User: How can a binder grip a helical surface where nonpolar side chains lie among lysines and glutamates, when burying a charge without a partner is costly? The target is a bacterial HTH arsR-type domain-containing protein, and the binder is a nanobody.

Target: MEEIKYEEEITDLADLFKIFGDSTRLKILYVLMKKEKNVTEITDDLNMTQSAVSHSLRILKTNKLVSARREGKAVYYSLADDHVKTIIAMGKEHIEED

Starting nanobody: QVQLQESGGGLVQAGGSLRLSCAASGSSAFIGPAGWYRQAPGKEREFVAGITYSGKTKYADSVKGRFTISRDNAKNTVYLQMNSLKPEDTAVYYCAVADLLEGRFTGFGEEEFNYWGQGTQVTVSS

This is the structural model for those sequences.
Amino acid sequence: MEEIKYEEEITDLADLFKIFGDSTRLKILYVLMKKEKNVTEITDDLNMTQSAVSHSLRILKTNKLVSARREGKAVYYSLADDHVKTIIAMGKEHIEED
Amino acid sequence: QVQLQESGGGLVQAGGSLRLSCAASGSSAFIGPAGWYRQAPGKEREFVAGITYSGKTKYADSVKGRFTISRDNAKNTVYLQMNSLKPEDTAVYYCAVADLLEGRFTGFGEEEFNYWGQGTQVTVSS
């Protein structure tokens, strides 16, 4: 019986989509799709507080949707891989279908 | 910033085939919908074929059944396979792509595309 493996896989996938299902986190992913950015650039682009952006970036990084690199005193964030781009692109295409 | 490089144009006899390629480059480039337009001397630029990110296609009536658009999203490349070429297919062919995240894509009108190639000449002799 493979029900336990199936249920774990469904749960993991559902948890992933919950991370995408937040407008602040999705806005952050959107601005990072063009190029990497530090927290100040993201807050400026989104007109949000630094604490709200930092909180969302921590969740995204913990769930491996973004990566961070240090350059001098600044930390730059980027999308973790092309799968993140693809998920967002397919969602956008779907909502544009009428 | 996205830069487009077309290739595969040239001279071919009527009934022949050509395959056009359009490779997109640039850091963080993200290609949404893409298409091919063409412009013959003395005529306005016209739509040839378009393809969405997921692979849904649209064709001008004049090329349906003869041309096939495709894409390889891993390589940021769009292709146009042109079969059964006719002299009236002679034109400069332009690749166009939309940035998927810049606005809402509603169709394959010229105004929907953010980036355009410099064009590649296709000449079909009788």

Expert: It has to match both shape and polarity, and the starting design has no reliable predicted pose. All structures and binding effects here are computed, not measured. Numbering runs sequentially along each chain, with no antibody scheme. Each round changes the baseline, meaning the best nanobody so far.

User: Should G32M/Y53F/L100F be considered a downgrade from the start?

Expert: No, it is a predicted upgrade and becomes the baseline. A defined pose appears, with binder F53 in CDR2 against target T86, A89 and M90, and its backbone hydrogen-bonded to E93. Binder F100 in CDR3 meets target Y30, M33, I88 and K92, while binder M32 in CDR1 grazes A89. Nonpolar burial plausibly helps, but no single change can take the credit.

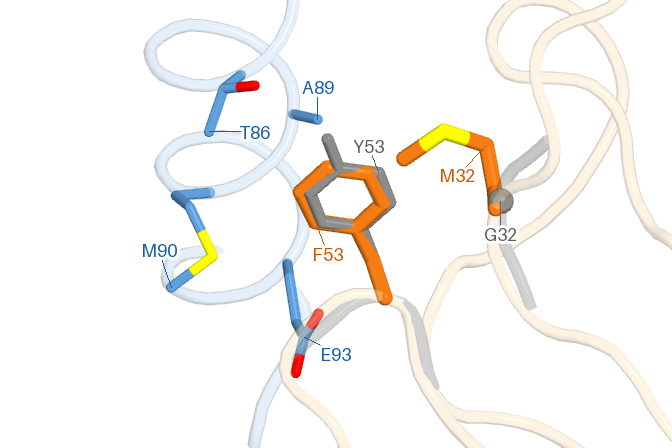
Y53F and G32M beside target T86, A89, M90 and E93, with old side chains gray, new ones orange and target residues blue. Only one of the repeated predictions is pictured each time, with dashes for its possible hydrogen bonds; the text follows the consensus of the predictions, so the two can differ.

User: Is binding diminished with F105G/T106V?

Expert: No, predicted binding is enhanced, and both CDR3 changes stay. Binder G105 gives up the ring's contacts with target A89, K92 and E93 but keeps the backbone hydrogen bond to E96. Binder position 106 shifts from target E97 to E93 and E96. Binder M32 now reaches target K92, so removing the ring may give its neighbors room.

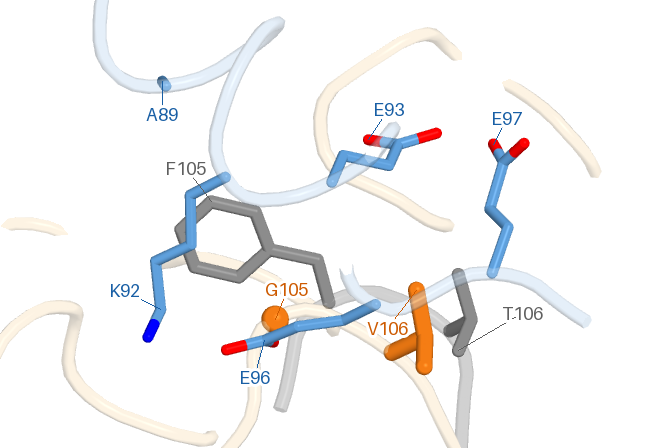
F105G and T106V with target A89, K92, E93, E96 and E97.

User: Where does F30L/T52I/E102Y stand relative to the baseline?

Expert: Far behind in the prediction, so it is dropped. In the baseline, binder F30 rests on target M33, K85 and A89, binder T52 hydrogen-bonds to target E93, and binder E102 skims target K34. The variant has no dependable pose, and this round cannot apportion the blame.

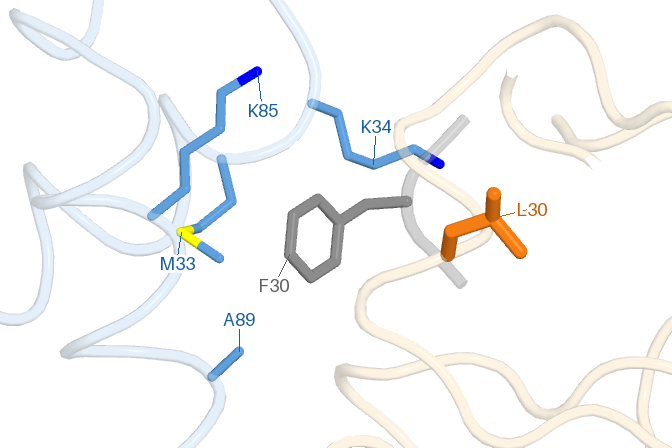
F30L laid onto the earlier pose, near target M33, K34, K85 and A89.

User: Tag G103S as better, worse or tie.

Expert: Better, as modelled, and it is kept. Binder G103 hardly reaches target K92, whereas S103 hydrogen-bonds to K92 through its backbone and to target E96 through its side chain. Binder M32 gains target E93, binder G105 loses its bond to E96, and binder V106 moves from E93 and E96 to E97. Giving a carboxylate a hydroxyl partner probably outweighs the losses.

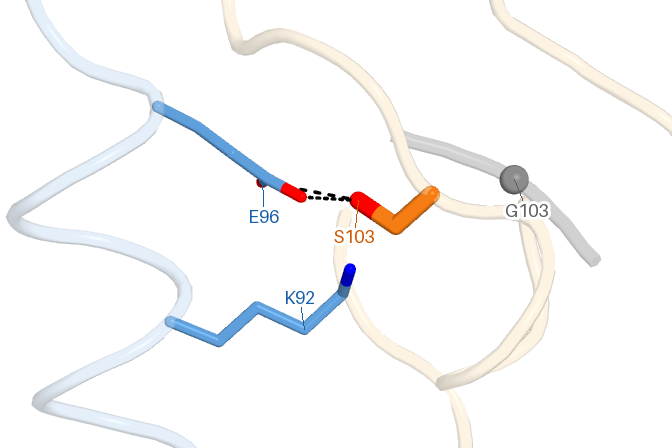
G103S with target K92 and E96.

User: If we introduce F53Y/F100A, should we expect improvement?

Expert: No, expect a steep decline, with no credible pose, so the baseline holds. Alanine removes the binder ring lying on target Y30, M33, I88 and K92, while tyrosine brings a hydroxyl to the largely nonpolar patch at target T86, A89 and M90. Either could be costly.

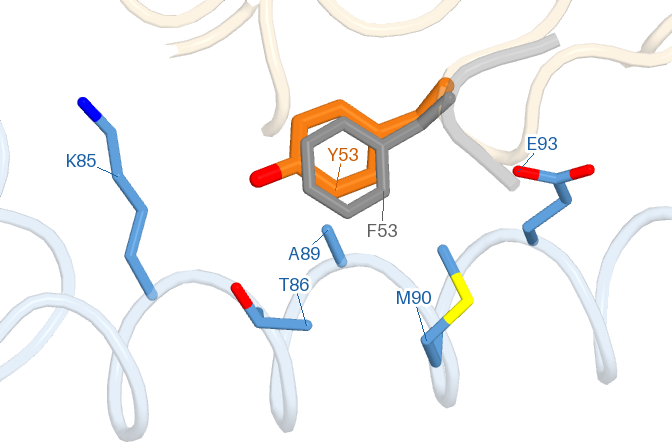
F53Y with target K85, T86, A89, M90 and E93.

User: Is T52I alone a downgrade?

Expert: Yes, a large predicted downgrade, and it is discarded. Binder T52 in CDR2 touches and hydrogen-bonds to target E93, and with isoleucine no reliable pose remains. The missing hydroxyl or the added bulk may be responsible. This change could by itself account for the third round's decline.

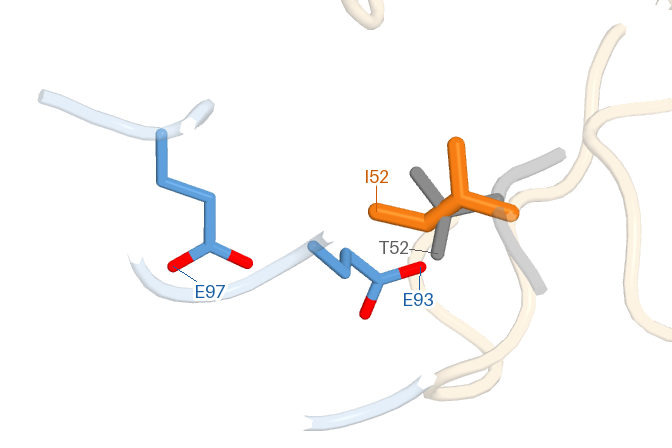
T52I with target E93 and E97.

User: Does S28Q/F30Q/S103N diminish binding?

Expert: Yes, predicted binding is greatly diminished, and the baseline stays. Binder Q28 keeps serine's contacts with target K34 and K35 and adds hydrogen bonds to K35 and K85. However, binder Q30 retains only target M33, binder N103 holds E96 but loses the backbone bond to K92, and binder D99 stops packing against K34. The new polar contacts apparently cannot repay these losses.

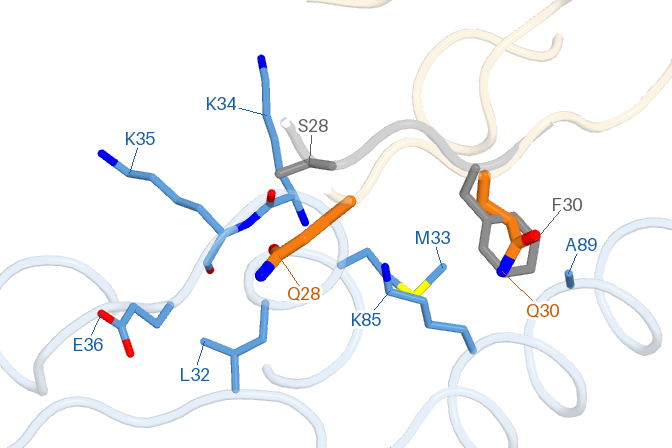
S28Q and F30Q, with the old binder laid onto the new pose, near target M33, K34, K35, K85 and A89.

User: Where does T52A/K56L/D99G stand?

Expert: Far behind the baseline by computation, so it is not kept. Binder A52 loses the hydrogen bond to target E93. The salt bridges from binder K56 to target E97 and from binder D99 to target K34 also vanish. Each change takes a partner from a target charge, a likely cost, though their shares are unknown.

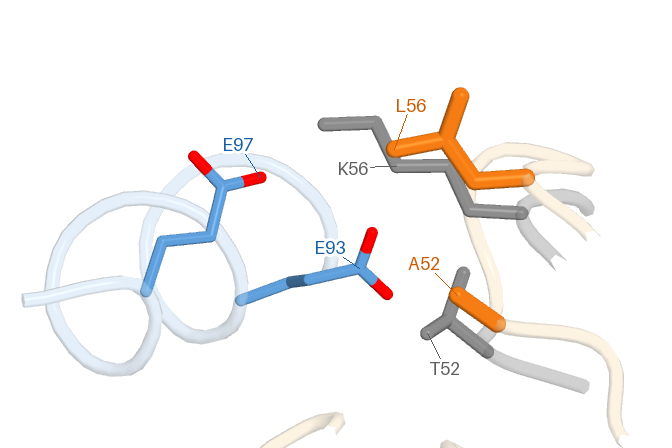
T52A and K56L with target E93 and E97.

User: Better, worse or tie for M32G/P33S/F100L?

Expert: Worse, by a wide predicted margin, and it is set aside. Binder G32 loses methionine's hold on target A89, K92 and E93. Binder L100 contacts target A89 and K92 but misses Y30, M33 and I88, and binder S103 loses its bond to E96. Binder position 33 has no lasting contact either way. The smaller side chains seem to leave the patch underfilled, even with binder L101 now reaching target M33.

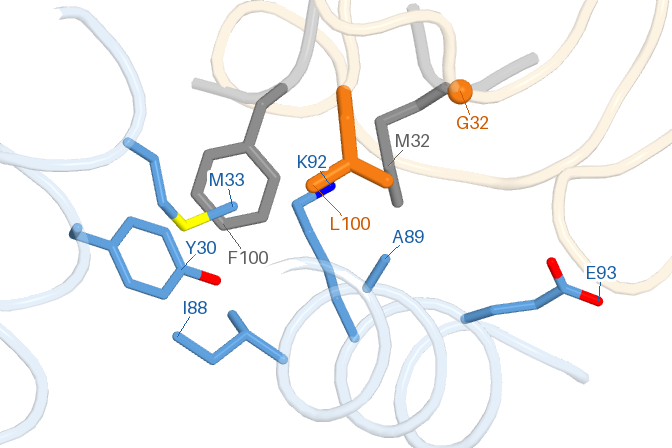
F100L and M32G with target Y30, M33, I88, A89, K92 and E93.

User: Should we expect S28G to improve the binder?

Expert: No, expect no meaningful change, so the baseline keeps S28. That CDR1 serine lies against target K34 and K35, while glycine only brushes K34. Binder D99 also loses its packing on K34, and binder R104 comes near the like-charged target K92. These shifts appear to cost little overall.

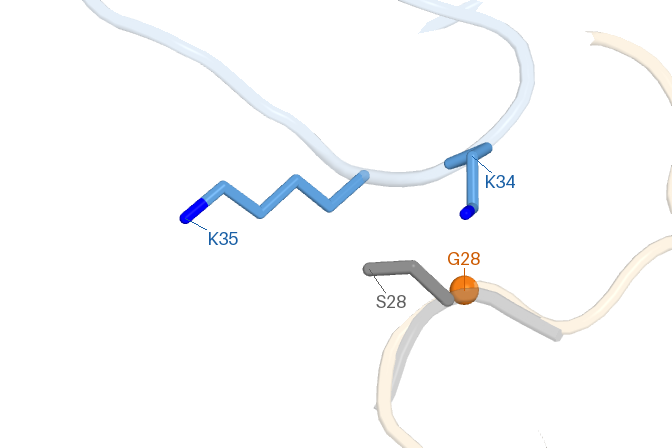
S28G with target K34 and K35.

User: Does E112D count as a downgrade?

Expert: No, it is essentially a lateral move in the prediction and is not adopted. Neither acid at this CDR3 position makes a persistent target contact, which probably explains why shortening it matters so little.

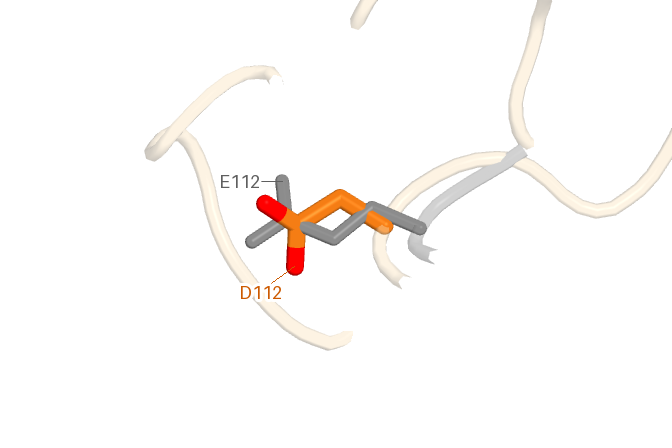
E112D, with no target residue close enough to be drawn.

User: Is binding diminished with D99F?

Expert: Yes, sharply diminished as modelled, so D99 stays. This CDR3 aspartate packs against target K34 and forms a salt bridge with it, whereas the variant has no trustworthy pose. The lost charge could matter, but a bulky ring might also disturb the loop next to binder F100.

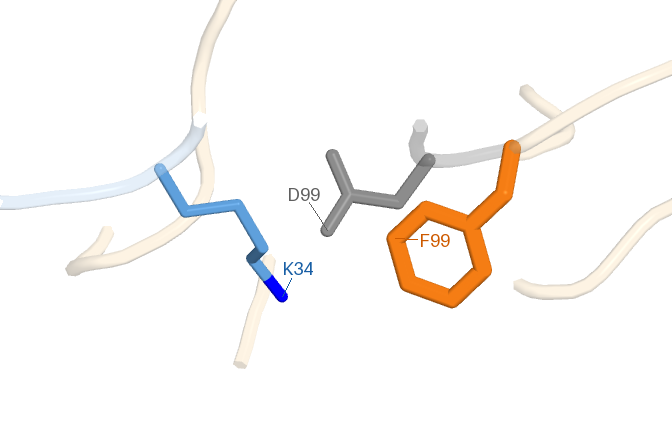
D99F laid onto the earlier pose, beside target K34.

User: Where does M32Y/F53Q/G105K stand against the baseline?

Expert: It is predicted to fall far behind and is dropped. Binder Y32 gains hydrogen bonds to target E93 and E96 but gives up methionine's packing on A89 and K92. Binder Q53 keeps target A89 and the backbone bond to E93 but loses T86 and M90. Binder K105, like glycine, only grazes target E96. Lost nonpolar coverage is a likely cause.

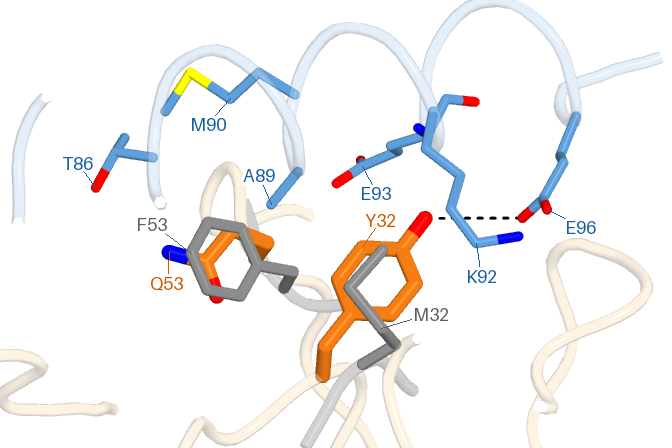
F53Q and M32Y with target T86, A89, M90, K92, E93 and E96.

User: Tag F30I/P33T/L101F as better, worse or tie.

Expert: Better in the prediction, making it the new baseline. Binder F101 covers target M33 as well as the K34 that leucine touches. Binder I30 keeps target M33 and K85 but releases A89, which binder F100 picks up. Binder T33, like proline, makes no stable contact, and binder G105 regains its bond to target E96. Binder D99 loses its packing and salt bridge with target K34, so that pairing is dispensable here. Better shared packing may explain the gain, though no change is isolated.

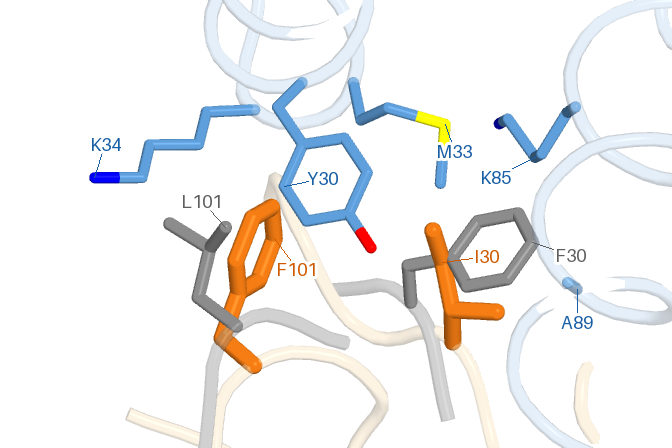
F30I and L101F with target Y30, M33, K34, K85 and A89.

User: If we introduce S28G/K58E, should the binder improve?

Expert: No, expect about the same binding, and neither change is kept. Binder G28 swaps serine's packing on target K34 for a hydrogen bond between backbones, and binder S27 also bonds to K34. Meanwhile binder I30 loses target M33 and binder G105 its bond to E96, so gains and losses may cancel. Binder position 58 has no sustained contact with either charge.

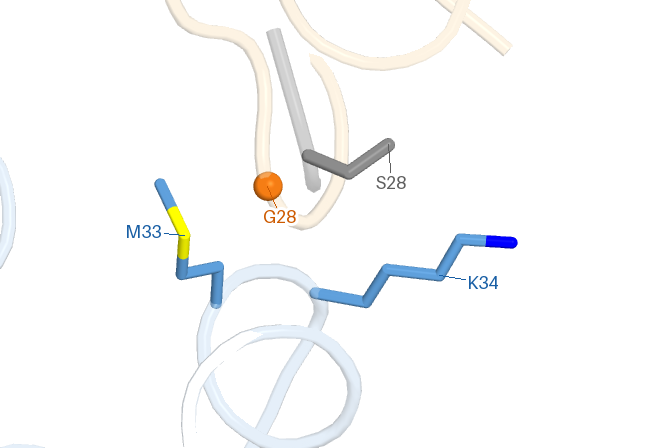
S28G with target M33 and K34.

User: Should F100P/S103D/G105L be considered a downgrade?

Expert: Yes, a severe predicted downgrade with no convincing pose, so the baseline stands. Proline removes the binder ring spanning target Y30, M33, I88, A89 and K92. Aspartate puts a negative charge where binder S103 bonds to target E96, and leucine may restrict the backbone through which binder G105 bonds to the same glutamate. Any of these could contribute.

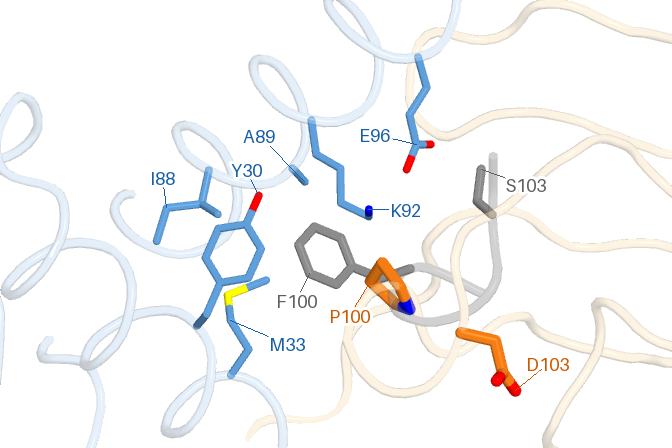
F100P and S103D with target Y30, M33, I88, A89, K92 and E96.

User: Which design is best overall?

Expert: The design from round fourteen, carrying F30I/G32M/P33T/Y53F/L100F/L101F/G103S/F105G/T106V. It is predicted to bind far better than the start, with moderate confidence in its interface.

Final nanobody: QVQLQESGGGLVQAGGSLRLSCAASGSSAIIMTAGWYRQAPGKEREFVAGITFSGKTKYADSVKGRFTISRDNAKNTVYLQMNSLKPEDTAVYYCAVADFFESRGVGFGEEEFNYWGQGTQVTVSS

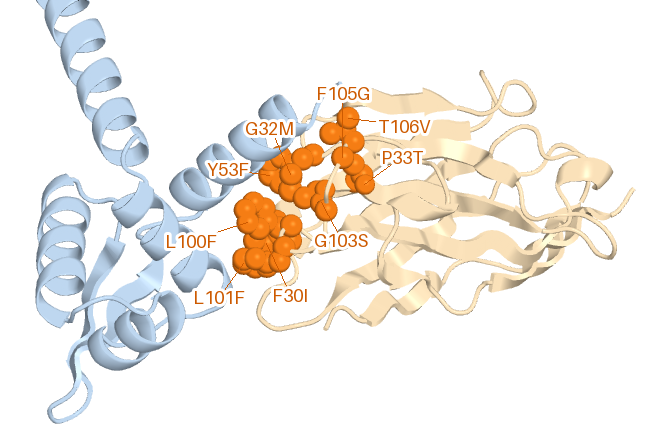
The whole final complex, with the target pale blue, the binder pale orange and side chains that differ from the start as orange spheres.

User: What does this target want from a binder?

Expert: The predictions favor a nonpolar center, with binder F100 over target Y30, M33, I88, A89 and K92, and binder F53 over target T86, A89 and M90. Binder I30, M32 and F101 extend that packing. Most of these arrive in groups, so their individual worth is inferred.

Along the acidic edge, the predictions favor small hydrogen-bond donors and a positive charge: binder S54 for target E93, binder S103 for target E96 and binder K56 for target E97, with compact G105 and V106 alongside. They also favor keeping binder T52 and D99, although neither is among the final design's main contacts, since a larger nonpolar replacement at either loses the pose. Binder positions 28, 58 and 112 appear more tolerant.

The designs predicted to fare worst shrink the central side chains, make them polar, or strip partners from the target's glutamates. In these models, extra hydrogen bonds do not make up for lost central packing.